Mutating a minibinder against CutA

Our target was the divalent-cation tolerance protein CutA from Halobacteria, with this sequence: MSPIAVSIGVPDEDDARELSRTLVEERIAAGTRTTSGLSHYRWAGSVHERTYWTVTAFTTSDQLDLLYELVDGMHDDDLPGITYTEIDASEAYLDWIDDGTGRDGD

The starting binder, 78 residues long, had this sequence: GFDLARALRDPNFAQAFLVAVRAMRRLGRKFPTEEARRELEAIYLELVRTGDLKLIFGNIKQFRKKMKAKRRAAAARQ

Computed backbone of the complex, before any changes:
């Protein structure tokens, strides 16, 4: 399994806060960060402007399927904007991600 | 037929099952009506019957959208 950073776009601040907390509480991510910013996108023939919240989750690739399911259940859009990339970091930081994701030590 | 006890021996399924159950509990607290309780119970029973986590998270999504729409409609009448 690979260390990854997952980016999840959420159109509502309260939903983003809830998702951010839940991902960590459920051990789907070791940690999350939430930022907000201006978004432009094309839809129904027009370019729209909207404030969007981005939840960034630090996790491992084995958690992706469960992450998609949880986000689907917590997100209003039928196709939530979810992207991910493999990451590198210090050994200690990668260990922290590993320790904080998936099934704990039983 | 689907055997929940056997499926729960798989750590990955057990994690996802508990995530789904806790998601439904959070929604029950957020929408504390008898209608919502009955609908969430029906989703839970379907989870137990089928173990189809993709279906269940989809059902959770549709339930949440319905409840938010009802709340928005009630607010607009005020």
């Amino acid at each position: 399994m690979s260390p990854i950073a997952v980016s999840i776009g959420v159109p509502d601040e309260d939903d983003a806060r809830e998702l951010s907390r839940t991902l960590v509480e459920e051990r789907i991510a070791a940690g999350t960060r939430t930022t907000s910013g201006l978004s432009h996108y094309r839809w129904a023939g027009s370019v729209h402007e909207r404030t969007y919240w981005t939840v960034t989750a630090f996790t491992t690739s084995d958690q992706l399927d469960l992450l998609y399911e949880l986000v689907d259940g917590m997100h209003d859009d039928d196709l939530p904007g979810i992207t991910y990339t493999e990451i590198d970091a210090s050994e200690a930081y990668l260990d922290w991600i590993d320790d904080g994701t998936g099934r704990d030590g039983d | 037929g689907f055997d929940l006890a056997r499926a729960l021996r798989d750590p990955n399924f057990a994690q996802a099952f508990l995530v789904a159950v806790r998601a439904m509990r959070r929604l029950g607290r957020k929408f504390p009506t008898e209608e919502a309780r009955r609908e969430l119970e029906a989703i839970y029973l379907e989870l137990v019957r089928t173990g189809d986590l993709k279906l269940i998270f989809g059902n959770i999504k549709q339930f949440r959208k319905k409840m938010k729409a009802k709340r928005r409609a009630a607010a607009a009448r005020q």

None of these binders was made or tested, so every structure and binding effect here is a computed prediction.

The first design, with leucine in place of both Arg22 and Lys54, was one to drop, predicted to bind far worse than its parent, the starting binder. Arg22 had formed a salt bridge with the target's Glu26, and Lys54 had rested against its Glu69. Leucine offers no charge to an acidic partner, which may be why no reliable binding arrangement emerged.

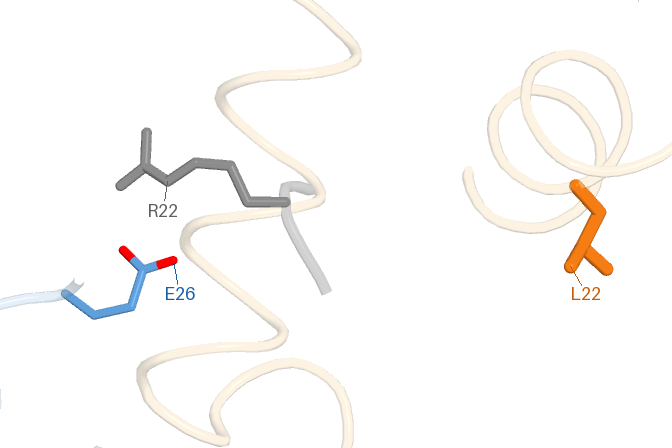
Leucine in place of Arg22, overlaid on the parent's pose near target Glu26, with the old side chain gray, the new one orange and the target's residues blue. In every panel, a dashed line is a polar contact in that particular model; the description keeps to bonds found in a majority of the models.

Grafting tyrosine in place of Arg26 and arginine in place of Lys65 onto the parent loosened its predicted grip. Their salt bridges to the target's Glu26 and Asp78, respectively, disappeared. The binder shifted, and Tyr26 reached the target's Asp15, Glu18 and Met74, while Arg65 found no lasting partner. The new hydrogen bonds and packing apparently did not repay the losses.

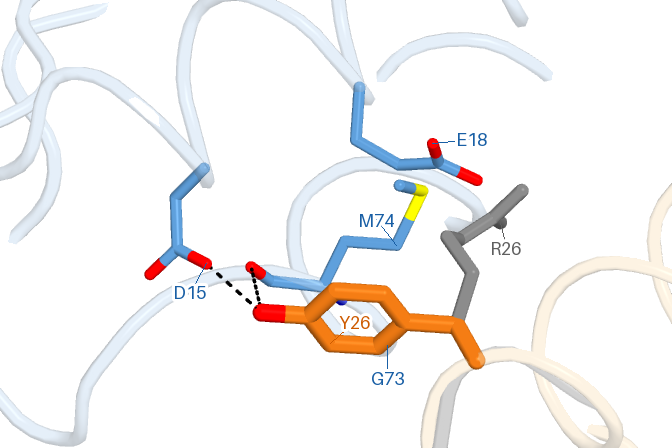
Tyrosine in place of Arg26 near target Asp15, Glu18 and Met74, with the parent overlaid on the new pose.

Following mutation to isoleucine in place of both Val19 and Lys30, the binder was expected to hold less tightly. Val19 had nestled against the target's Glu26, Ile28 and Leu66, and Lys30 had paired with its Glu18. This design could not be placed with confidence. Crowding at position 19 or the missing charge at 30 could have been responsible.

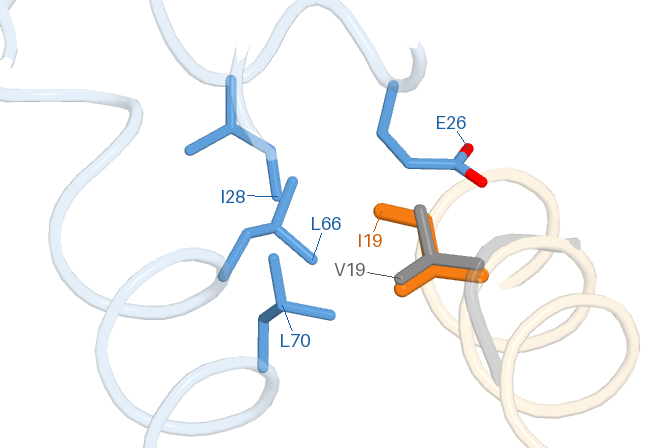
Isoleucine in place of Val19, among target Glu26, Ile28, Leu66 and Leu70.

The binder bearing leucine in place of Ala23 and phenylalanine in place of Met67 was predicted to engage the target far more tightly than the parent. Neither original residue had touched the target consistently. Now Leu23, on the binder's second helix, reached the target's Met74, while Phe67, on the fourth, still had no stable contact. Elsewhere, the binder's Arg26 gained a hydrogen bond to target Thr22. Added hydrophobic packing is an appealing explanation, although neither mutation was tried alone. Both were carried forward in the new parent.

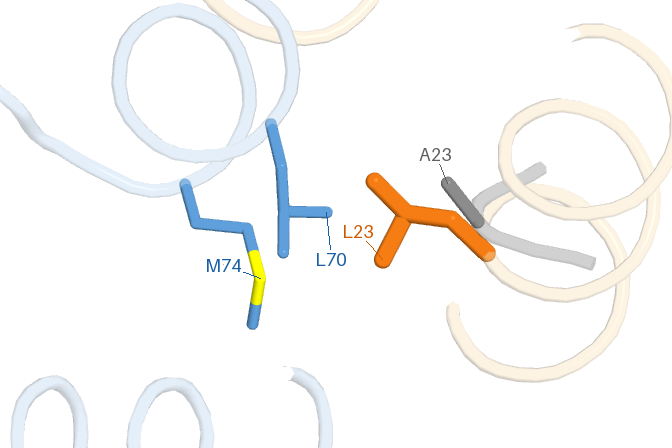
Leucine in place of Ala23, beside target Leu70 and Met74.

When lysine was introduced in place of Ile60 and tyrosine in place of Lys61, computed binding weakened sharply. On the fourth helix, Ile60 had lain against the target's Gly73, while Lys61 had made a salt bridge to its Asp72 and hydrogen bonds to the nearby backbone. No dependable pose remained, perhaps because a packing position had gained a charge while its neighbor had lost one.

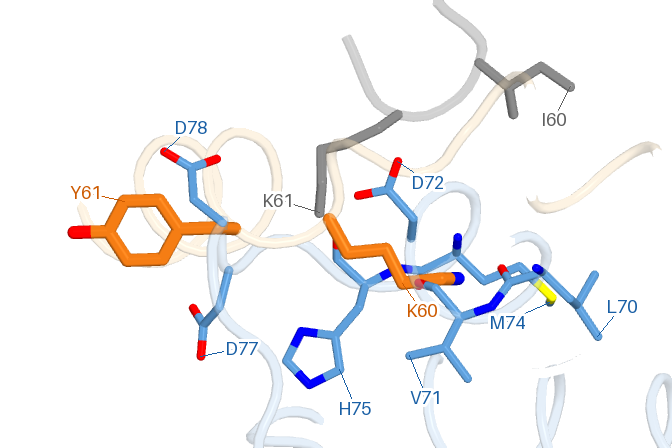
Lysine in place of Ile60 and tyrosine in place of Lys61, overlaid on the parent's pose near target Asp72, Met74 and His75.

The design with histidine in place of both Phe57 and Lys61 was discarded, its predicted binding far worse. Phe57 had covered the target's Glu69, Leu70 and Gly73, beside the Asp72 that Lys61 engaged. Histidine is more polar than phenylalanine and mostly uncharged at neutral pH, so it may have filled neither role. Where this binder would sit was uncertain.

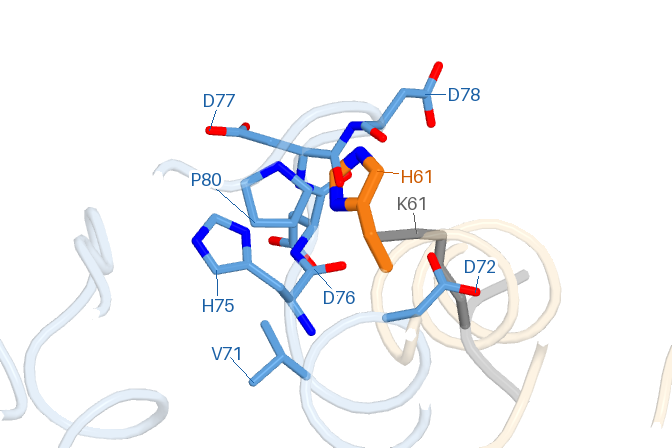
Histidine in place of Lys61, overlaid on the parent's pose near target Asp72, His75 and Asp77.

Putting glutamate in place of Val19 and aspartate in place of Arg64 greatly loosened the modelled grip. Val19 had touched the target's Glu26, and Arg64 had bridged its Asp15 and Asp76 while also holding its Met74. Both mutations brought negative charge toward acidic residues, so repulsion is a likely reason that no convincing complex appeared.

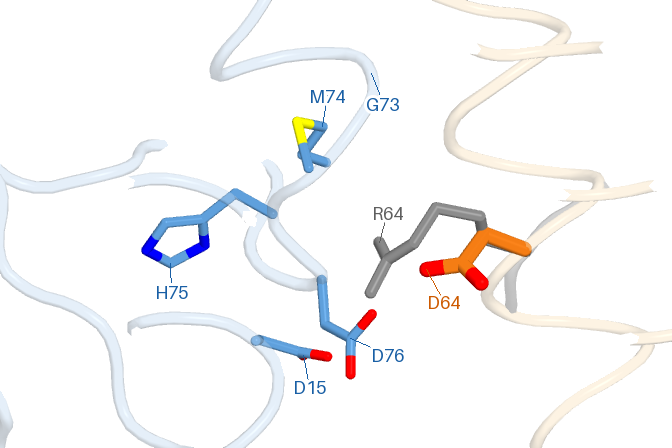
Aspartate in place of Arg64, overlaid on the parent's pose near target Asp15, Met74 and Asp76.

With lysine in place of both Leu23 and Leu53, the binder was expected to hold far less tightly. Leu23 had leaned on the target's Met74, whereas Leu53 had only grazed its Glu69. The new pose was too uncertain to read, but burying a charge at position 23 would plausibly be costly.

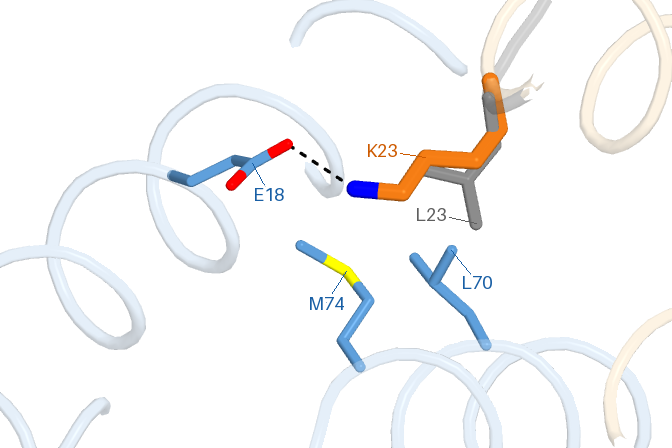
Lysine in place of Leu23, near target Glu18, Leu70 and Met74.

The binder bearing glutamine in place of Arg25 and alanine in place of Leu53 was predicted to engage about as tightly as the parent. Position 25 had no lasting contact before or after, and Ala53 brushed the target's Glu69 much as leucine had. These side chains seemed peripheral, and the parent was retained.

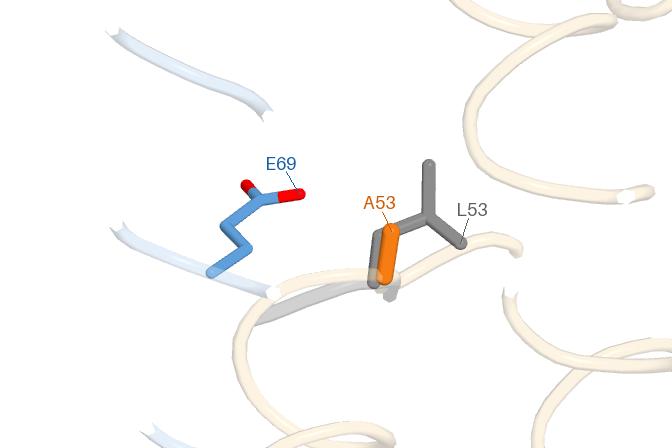
Alanine in place of Leu53, near target Glu69.

When leucine was introduced in place of Arg26 and glutamate in place of Gly58, predicted binding weakened. Position 26 traded a hydrogen bond with the target's Thr22 for packing against its Glu18. Gly58 had skimmed the target's Asp72, but Glu58 found no steady partner. The binder also lost its Lys30 salt bridge and some Phe57 packing, so the cost may have been spread across the interface.

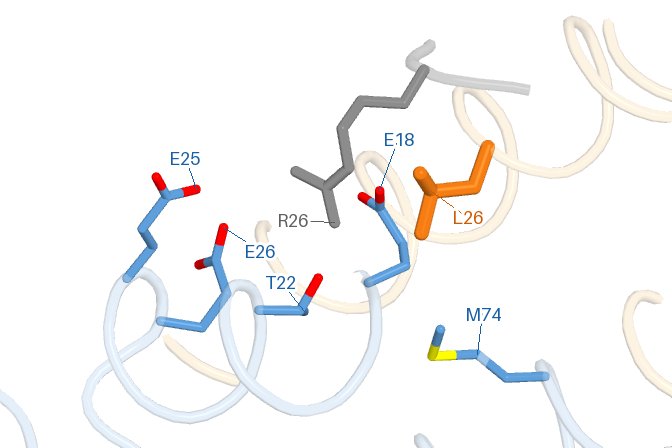
Leucine in place of Arg26, near target Glu18, Thr22 and Glu26.

The design with leucine in place of both Gln15 and Arg64 was one to drop, computed to bind far worse. Gln15, on the second helix, had hydrogen-bonded to the target's Gln63 and touched its Leu66. A leucine side chain can supply neither that hydrogen bond nor Arg64's salt bridges, and it seemingly offered too little in exchange, since no reliable pose was found.

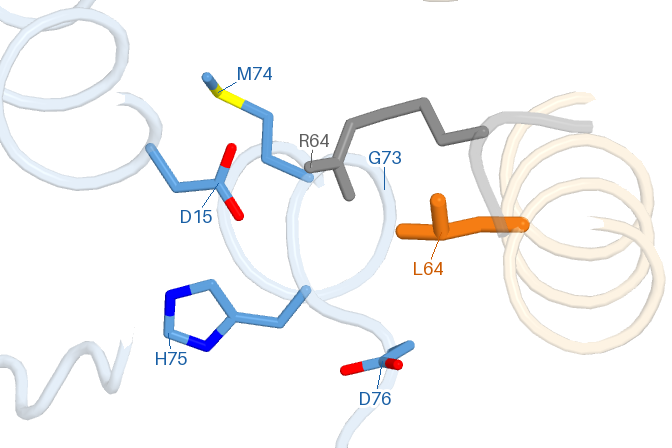
Leucine in place of Arg64, near target Asp15, Met74 and Asp76.

Grafting leucine in place of Phe57 and glutamine in place of Arg64 onto the parent severely loosened its predicted grip. The fourth helix gave up an aromatic ring against the target's Glu69 and Leu70, and a long, charged side chain beside its Met74 and Asp76. The smaller replacements may have covered this surface poorly, though their placement was unresolved.

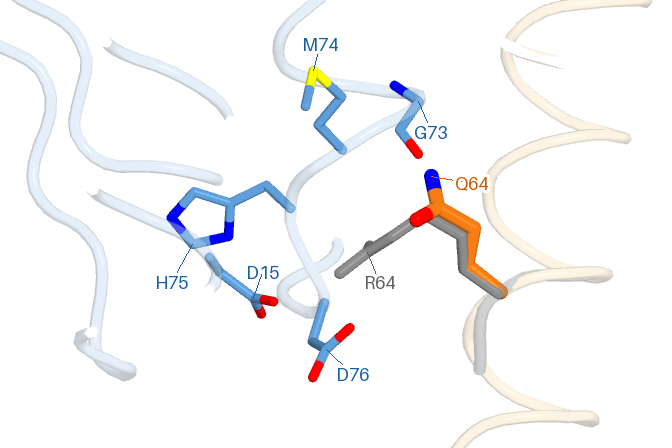
Glutamine in place of Arg64, overlaid on the parent's pose near target Asp15, Met74 and Asp76.

Following mutation to asparagine in place of Arg22 and histidine in place of Lys68, the binder was expected to hold far less tightly. Asn22 still reached the target's Glu26 through a hydrogen bond, and His68 rested on its Asp76. However, the original salt bridges, from Arg22 to target Glu26 and from Lys68 to target Asp15 and Asp76, were gone. Touching those acids was apparently a poor substitute for pairing with their charges.

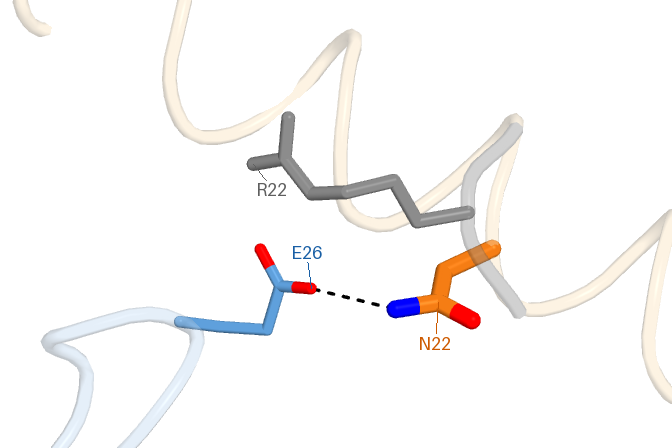
Asparagine in place of Arg22, beside target Glu26.

The binder bearing leucine in place of Ile60 and tyrosine in place of Arg64 was predicted to engage less tightly than the parent. Leu60 lost isoleucine's contact with the target's Gly73. Tyr64 lay against that glycine and the neighboring Met74, without arginine's salt bridges or backbone hydrogen bond. The whole binder shifted too, making the cost hard to assign.

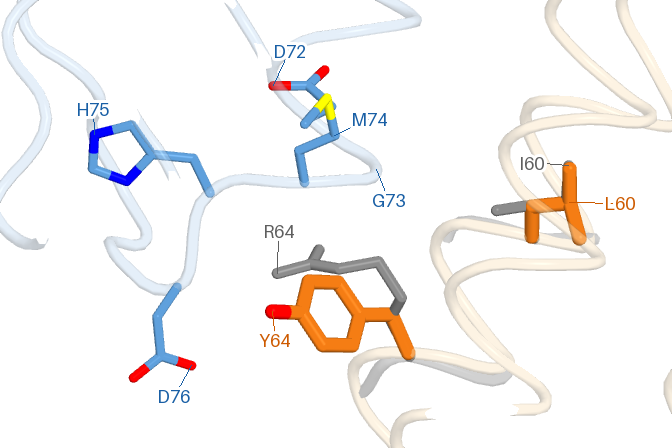
Leucine in place of Ile60 and tyrosine in place of Arg64 near target Gly73 and Met74, with the parent overlaid on the new pose.

When methionine was introduced in place of Arg22 and tyrosine in place of Lys65, modelled binding fell steeply. Arg22 had paired with the target's Glu26, and Lys65 had hydrogen-bonded to the backbone of its Asp76. No trustworthy pose survived. Leucine, asparagine and methionine at position 22 had now all accompanied large losses, suggesting that its charge mattered, although each came with a second mutation.

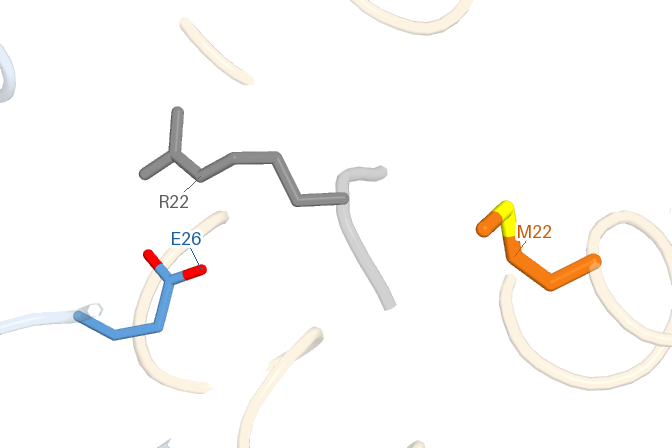
Methionine in place of Arg22, overlaid on the parent's pose beside target Glu26.

The design with arginine in place of Lys54 and phenylalanine in place of Lys68 was set aside, predicted to bind worse. Position 54 lost its glancing contact with the target's Glu69. In a shifted pose, Phe68 lay against the target's Asp76 but could not reproduce lysine's salt bridges. A nonpolar ring was probably a poor match for that acidic spot.

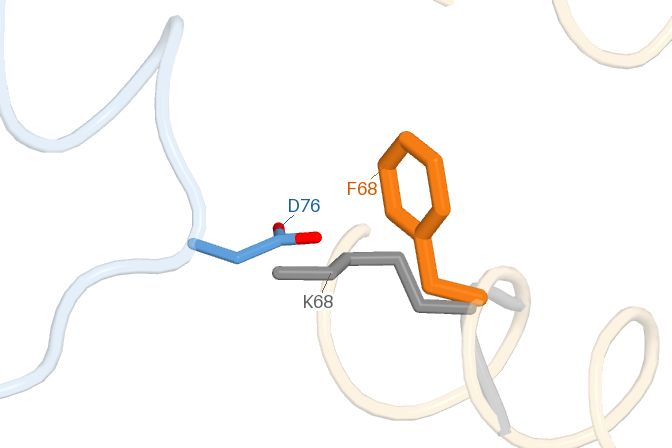
Phenylalanine in place of Lys68 beside target Asp76, with the parent overlaid on the new pose.

Putting histidine in place of Gln15 and tyrosine in place of Arg64 greatly loosened the computed grip. His15 hydrogen-bonded to the backbone of the target's Glu26, but glutamine's bond to target Gln63 was lost. Tyr64 touched the target's Met74 and His75 with none of arginine's polar interactions. Either exchange could have contributed.

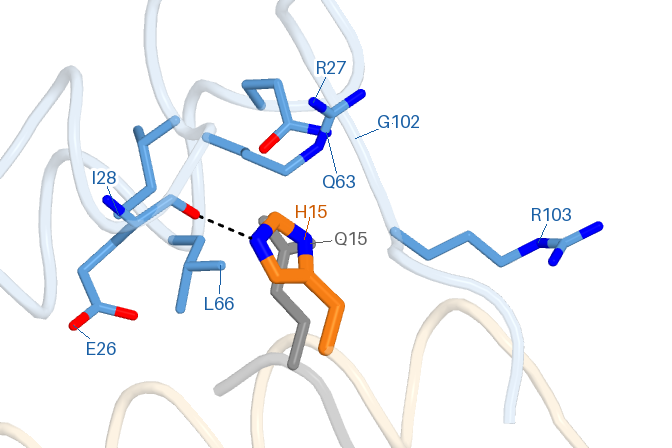
Histidine in place of Gln15, near target Glu26, Gln63, Leu66 and Arg103.

With glycine in place of Arg26 and lysine in place of Arg64, the binder was expected to hold far less tightly. The pose moved, and Gly26 offered nothing to replace the hydrogen bond to target Thr22. Lys64 bonded to the backbone of the target's Asp72 and His75, leaving arginine's former partners. Keeping the charge had not preserved the contacts, and glycine may also have destabilized the second helix.

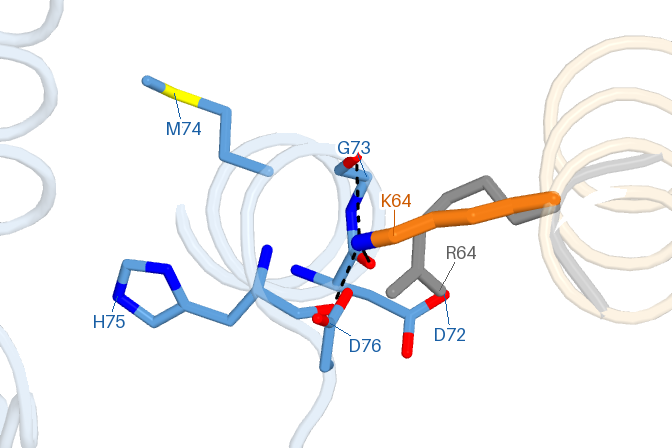
Lysine in place of Arg64 near target Asp72 and His75, with the parent overlaid on the new pose.

The binder bearing methionine in place of Leu53 and tyrosine in place of Arg64 was predicted to engage more tightly than the parent, and both mutations were kept. Met53 lost leucine's faint contact with target Glu69. Tyr64 gave up arginine's salt bridges but spread across the target's Gly73, Met74 and His75, preserving the hydrogen bond to the Met74 backbone. The binder shifted, bringing its Val19 against target Leu70. Both earlier Tyr64 designs had lacked that hydrogen bond and had altered Ile60 or Gln15, so tyrosine's value seemed to depend on its company. The contacts did not explain what Met53 contributed.

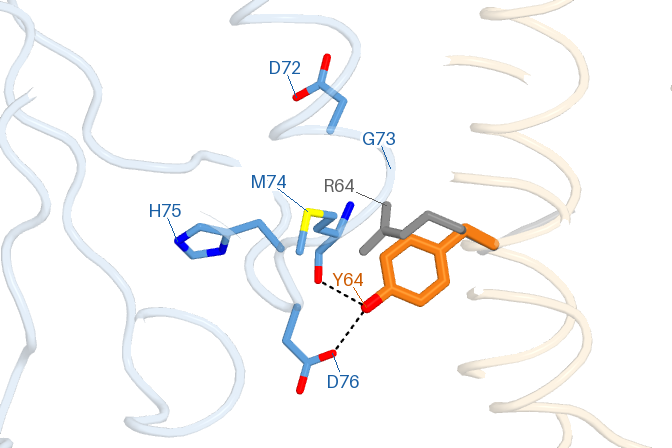
Tyrosine in place of Arg64 near target Gly73, Met74 and His75, with the parent overlaid on the new pose.

That design was the best overall. It carried Leu23, Met53, Tyr64 and Phe67, had a confidently modelled interface, and was predicted to bind far better than the starting binder.

Its sequence was: GFDLARALRDPNFAQAFLVAVRLMRRLGRKFPTEEARRELEAIYLELVRTGDMKLIFGNIKQFYKKFKAKRRAAAARQ

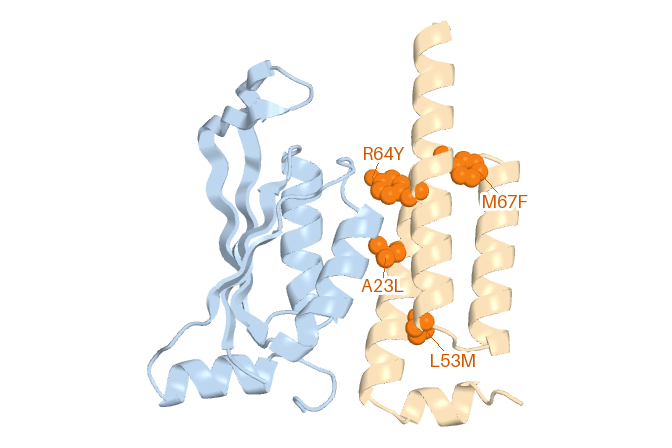
The whole final complex, with the target pale blue, the binder pale orange and the side chains that differ from the start as orange spheres.

So what does this target want from a binder? The predictions favored two helices presenting a hydrophobic center bordered by positive charge. In the center, the binder's Val19, Leu23 and Phe57 covered the target's surface around Leu66, Leu70 and Gly73, suggesting a compact nonpolar side chain at 19, a larger one at 23 and an aromatic ring at 57. Position 64 did best with a large residue that both lay against target Met74 and hydrogen-bonded to its backbone, either arginine or, in a suitable setting, tyrosine.

Around that center, the predictions favored keeping Arg22 for the target's Glu25 and Glu26, Arg26 for its Asp15 and Glu18, Lys61 for its Glu69 and Asp72, and Lys68 for its Asp76. The binder's Gln15 added hydrogen bonds to the target's Gln63 and backbone.

Since the mutations came in pairs, these preferences remain inferences. Taken together, the predictions argued against putting charge in the hydrophobic center, facing the target's acids with more acids, disturbing the binder's Gln15 or Ile60, or trading its positive side chains at 22, 26, 61 and 68 for neutral ones.